# Side-chain replacements in a minibinder against mRNA interferase RelE

The target, mRNA interferase RelE: MKYSIEFSRRAARQIDELEATLRIRVIKKIEALSDNPRPLGVQKLVGSENDYRIRIGDYRVVYEIRDSVLVVIVIKVTHRRQVYG

The starting binder: SGLLDKFLVVLRADPGSKELREVFEKLRKIIVKNARYLLKNGKDLSDDQVMQRVREMFGLIDLMHKVVQSGSATKKEIAEIEKAMENYVKIVNQ

Predicted starting complex, target first:
């Protein structure tokens, strides 16, 4: 079962701003979500409906899973800059 | 337009029908296509506004999918779907 991958405008801009080597790595990890949207090490974000987070080095990819339509929406790609708590 | 009305007519008459599932599958494809269009072409909206509207469009699919999957719909569920459809039409006509 394959999920289609869509990007928010924010995520698309953030990906375009990444250094080329990191961008390739991030895109490869995102594309893998098409086959498995809940990979090992994924974290479901507390207080969200369907938001999930994966880590890629010092970056975090936040995305939504919509199982009813087989869609993953990549919401943002941000540097692990701050820890709340 | 016509498919949204047809979904409601079939849902009220026979929520467990094959016809309802078929109408749902057509609507799902159309709504996803329109959500993708909005993600790319939501000029005059902020990023947060685009995402909120896209989530509302998918919320309609989730409501319809629930009653299709269960084969039943309460009056409350039908009213929720009607309200979500009204909102969806407003989004796509903006």

All structures and binding outcomes here are predictions from modelled interfaces, not measurements.

## Trial 1: D47E

Q: What does D47E do in the binder's third helix?

A: It is predicted to bind far worse. Asp47 rests against target Arg9 and forms salt bridges with Arg9 and Arg13. Glutamate keeps the charge but yields no reliable complex, suggesting that length matters. The starting design remains the current lead.

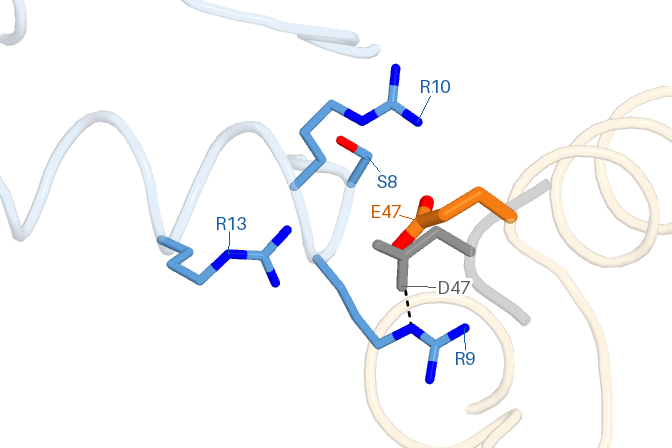
D47E beside target Arg9, Arg10 and Arg13, with the old side chain gray, the new one orange and target residues blue. Each close-up shows one of several predicted models, with close polar atoms joined by dashes; only those that persist from model to model count as bonds in the text.

## Trial 2: R55N

Q: How does R55N, on the same helix, fare?

A: Binding is predicted to weaken greatly. Arg55 lies against target Glu64 in a salt bridge, which short, neutral asparagine cannot form. The variant's placement is uncertain.

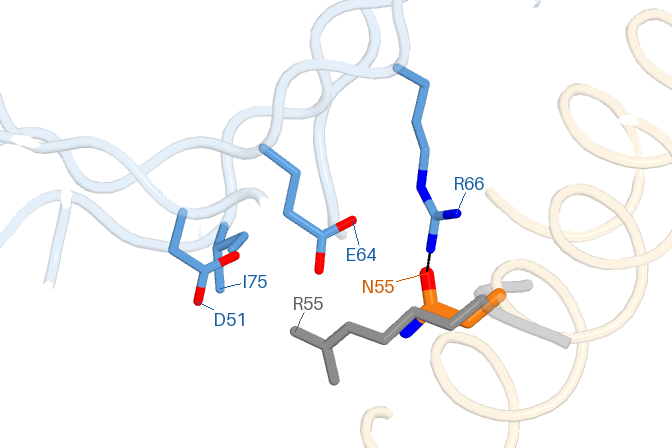
R55N with target Asp51, Glu64, Arg66 and Ile75.

## Trial 3: V54A

Q: What follows from trimming the neighbouring residue with V54A?

A: Predicted binding is much weaker. Val54 only grazes target Ile73, and the alanine variant has no dependable pose, so the contacts do not explain the loss.

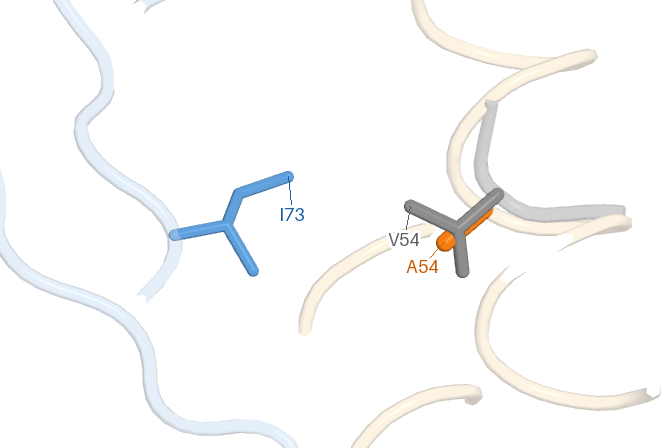
V54A near target Ile73.

## Trial 4: D62Q

Q: What about D62Q, further along helix 3?

A: It is predicted to bind far more weakly. Asp62 makes a salt bridge with target Arg66 and a hydrogen bond with target Ser68. Glutamine's contacts are unresolved, but its lack of charge is a likely cause.

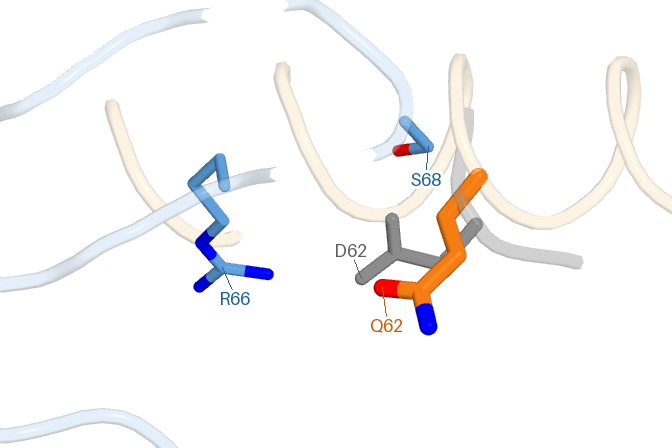
D62Q with target Arg66 and Ser68.

## Trial 5: S46Y

Q: How does S46Y, in the loop before helix 3, compare?

A: It is predicted to weaken binding sharply. Ser46 makes a backbone hydrogen bond to target Arg9. Bulky tyrosine may disturb the loop, though no trustworthy structure confirms this.

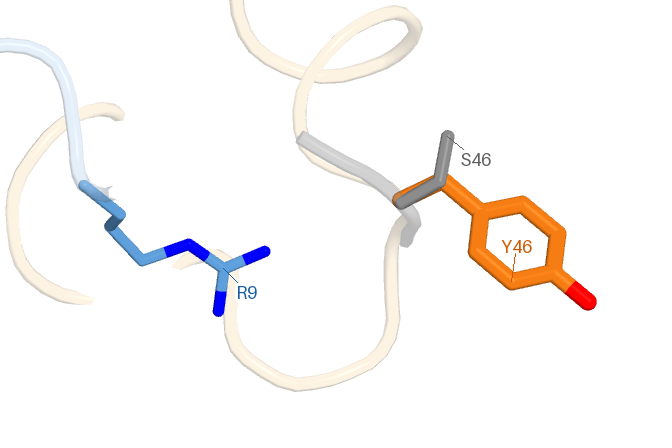
S46Y beside target Arg9.

## Trial 6: D47I

Q: What happens when D47I makes position 47 hydrophobic?

A: The design is predicted to bind much worse, with no settled pose. Isoleucine cannot form aspartate's salt bridges with target Arg9 and Arg13. Together with D47E, this suggests that both charge and shape count.

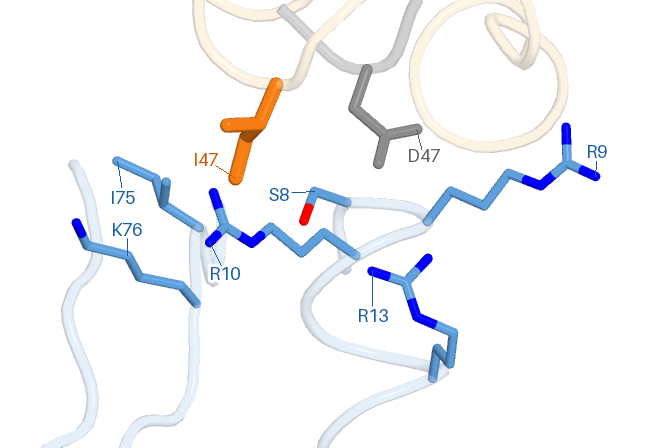
D47I with target Ser8, Arg9, Arg10 and Arg13.

## Trial 7: R55Y

Q: What does an aromatic ring do in R55Y?

A: Predicted binding falls steeply. Tyrosine can donate a hydrogen bond but offers target Glu64 no positive charge, and where it would sit is unclear.

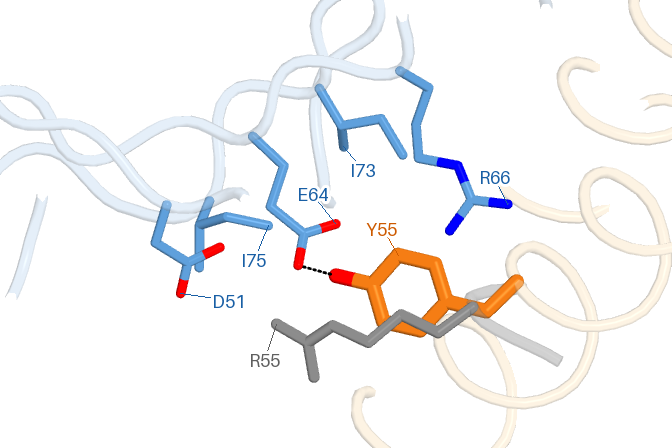
R55Y with target Glu64, Arg66, Ile73 and Ile75.

## Trial 8: R55V

Q: And a small, branched side chain, R55V?

A: This too is predicted to bind far worse. The complex cannot be modelled confidently, but valine presumably lacks both the reach and the charge to engage target Glu64.

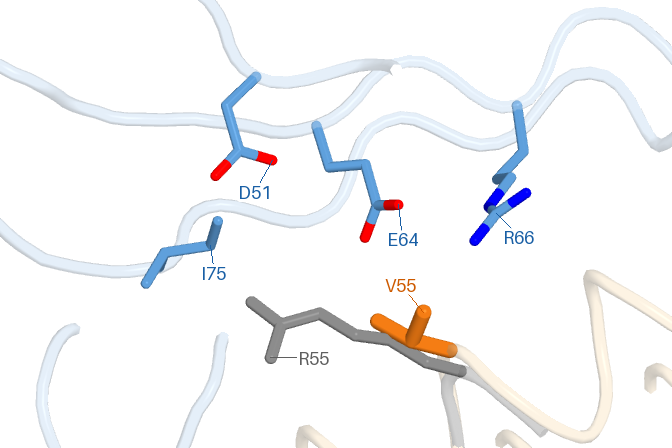
R55V with target Asp51, Glu64, Arg66 and Ile75.

## Trial 9: R55L

Q: How does the longer leucine of R55L fare?

A: It is predicted to bind much more weakly, again without a reliable arrangement. Leucine resembles arginine's hydrocarbon stem, so the result points to the charged tip that meets target Glu64.

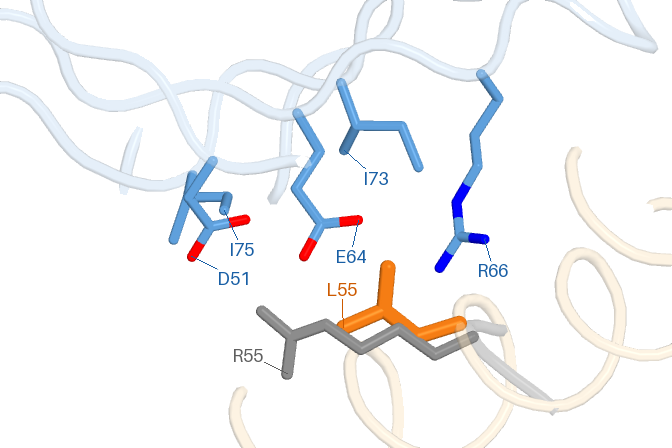
R55L with target Glu64, Arg66, Ile73 and Ile75.

## Trial 10: D62E

Q: What comes of lengthening an acidic side chain with D62E?

A: Predicted binding is about unchanged. Glu62 keeps the salt bridge to target Arg66 but loses the hydrogen bond to Ser68, suggesting that charge matters more. Binder Phe58 shifts from target Val69 to Val71, while binder Arg28 and Arg55 lose their packing against target Val69 and Glu64, respectively. The starting design is still the current lead.

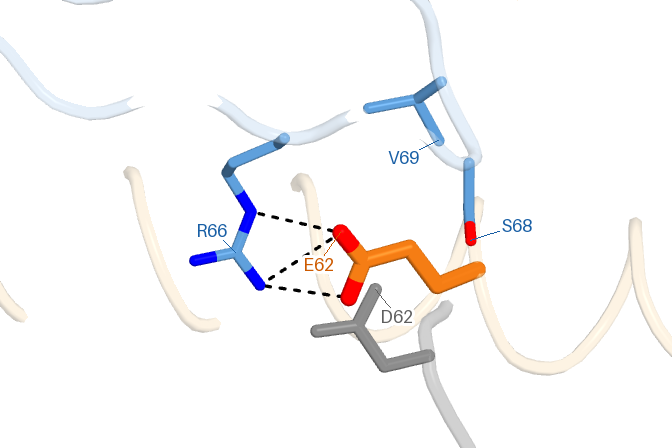
D62E with target Arg66, Ser68 and Val69.

## Trial 11: K43Y

Q: What does K43Y do in the loop between helices 2 and 3?

A: It is predicted to bind worse. Lys43 has only marginal contact with target Arg9, and tyrosine's position is uncertain, so the contacts leave the cause open.

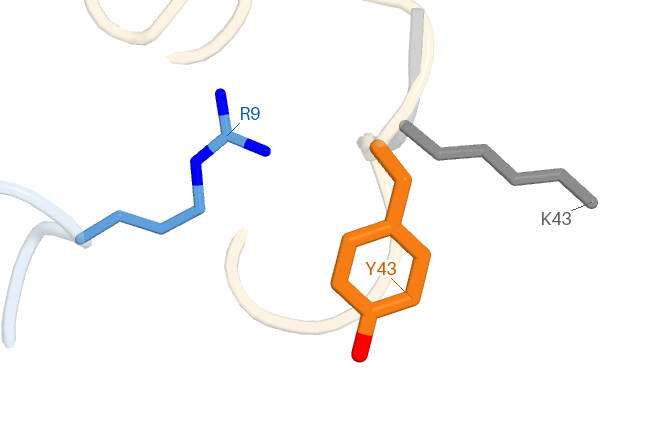
K43Y near target Arg9.

## Trial 12: L39A

Q: What is the effect of L39A in helix 2?

A: It is predicted to weaken binding greatly, leaving no dependable complex. Leu39 lightly brushes target Glu6, Phe7, Ser8 and Arg9. Its bulk may support the adjoining binder loop, but such faint contacts do not establish a reason.

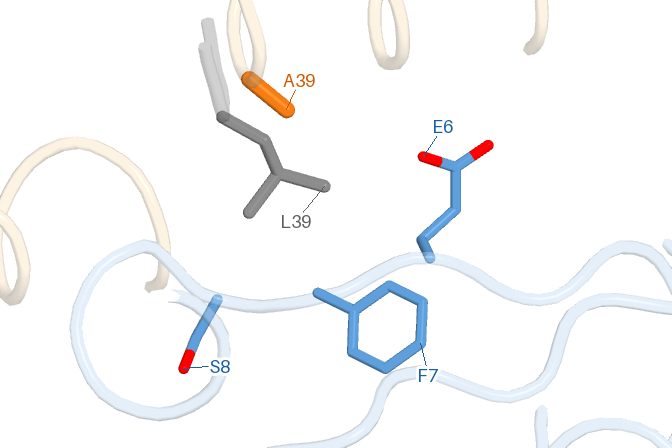
L39A with target Glu6, Phe7 and Ser8.

## Trial 13: V32A

Q: What is the effect of V32A, also in helix 2?

A: It is predicted to bind better. Val32 sits against target Val69, which alanine scarcely reaches. Meanwhile, binder Arg28 gains a hydrogen bond to the backbone of target Ser68, and binder Lys40 gains a salt bridge with target Glu6. The smaller residue may let the helix settle more favorably. The V32A design becomes the current lead.

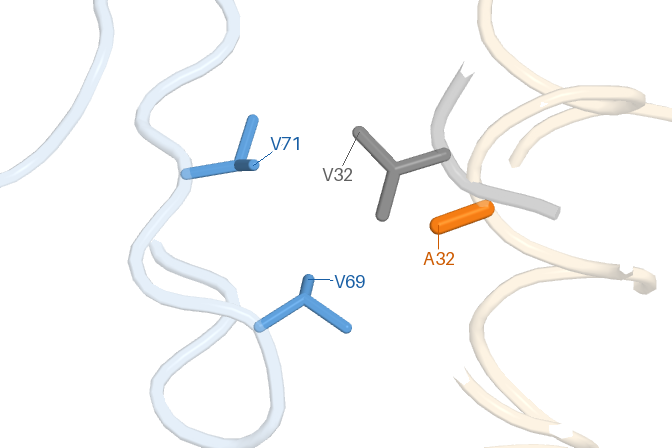
V32A with target Val69 and Val71.

## Trial 14: R55W

Q: With V32A in place, how does R55W fare?

A: It is predicted to bind far worse than the current lead. Tryptophan's contacts cannot be assigned, but size apparently does not substitute for arginine's salt bridge with target Glu64. Arg55 stays.

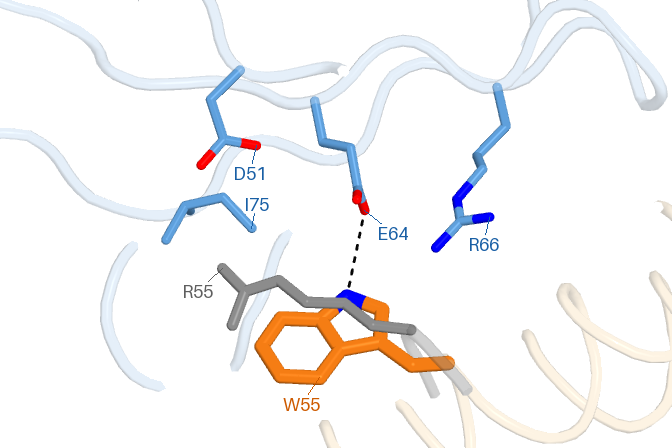
R55W with target Asp51, Glu64, Arg66 and Ile75.

## Trial 15: I61S

Q: What happens when I61S, in helix 3, joins V32A?

A: The design is predicted to bind much more tightly. Ile61 leans on target Val69, whereas serine hydrogen-bonds to target Ser68. Binder Ile31 now contacts Val69, and binder Arg28 adds a hydrogen bond to target Asp67's backbone and packing against target Leu70. Binder Lys40 loses its salt bridge with target Glu6. A small polar residue plausibly lets the target loop around Ser68 nestle closer. V32A+I61S becomes the current lead.

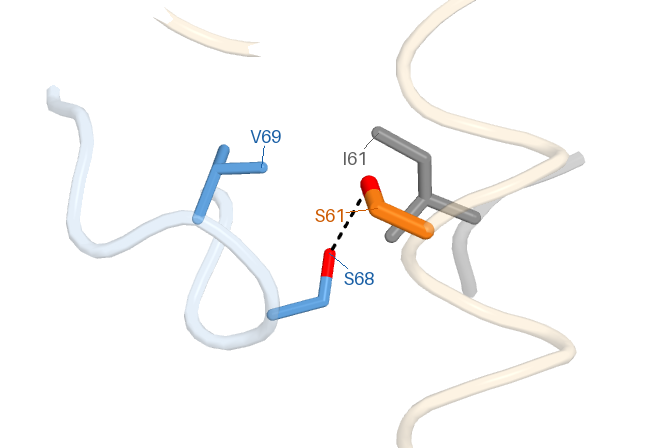
I61S with target Ser68 and Val69.

## Trial 16: D62H

Q: What does D62H do on top of V32A+I61S?

A: It is predicted to weaken binding. His62 retains the backbone hydrogen bond to target Ser68 that Asp62 makes in the current lead, but loses the side-chain one and the salt bridge with target Arg66. As with glutamine, the missing negative charge is the probable cause. Asp62 stays.

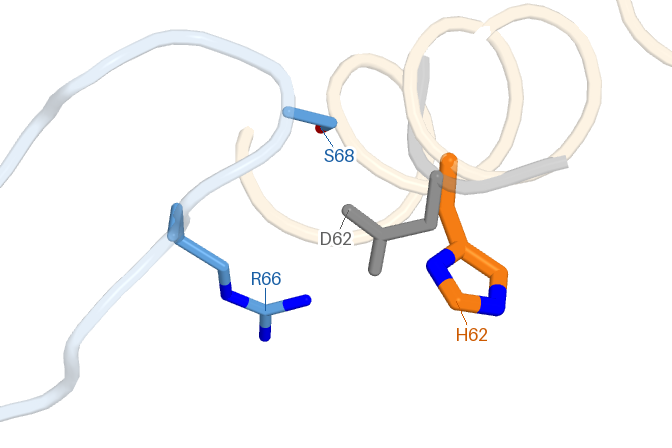
D62H with target Arg66 and Ser68.

## What RelE wants from a binder

The best design overall, predicted to bind far better than the start, carries V32A+I61S: SGLLDKFLVVLRADPGSKELREVFEKLRKIIAKNARYLLKNGKDLSDDQVMQRVREMFGLSDLMHKVVQSGSATKKEIAEIEKAMENYVKIVNQ

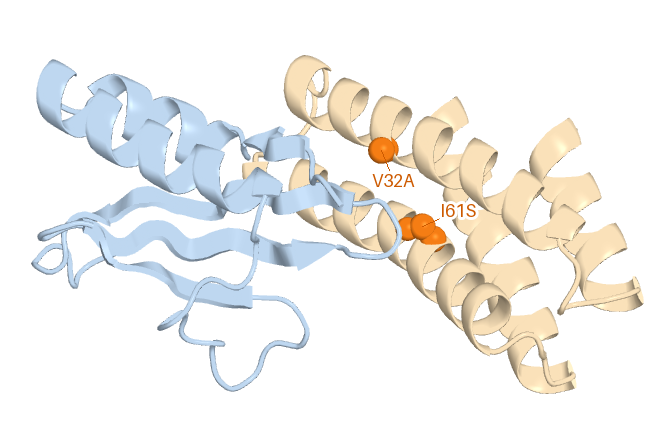
The whole final complex, with the target pale blue, the binder pale orange and the V32A and I61S side chains as orange spheres.

The predictions favor complementary charges along the binder's third helix. Position 47 prefers aspartate opposite target Arg9 and Arg13, even over glutamate. Position 55 prefers arginine, paired with target Glu64, over every uncharged alternative tried. Position 62 accepts either aspartate or glutamate opposite target Arg66.

Between these charges, binder Met51 and Phe58 cover target Ile73, with Phe58 also meeting Val69 and Val71. Binder Asp48 pairs with target Arg10, and binder Gly42 and Leu45 make backbone hydrogen bonds to target Arg9. These modelled contacts are untested by replacement.

Near target Ser68 and Val69, the predictions favor small binder side chains: alanine at 32 and a hydrogen-bonding serine at 61, with Arg28 reaching the target's backbone. That preference is local. The models argue against trimming binder Leu39 or Val54 to alanine, placing tyrosine at loop positions 43 or 46, and removing the charge at 47, 55 or 62.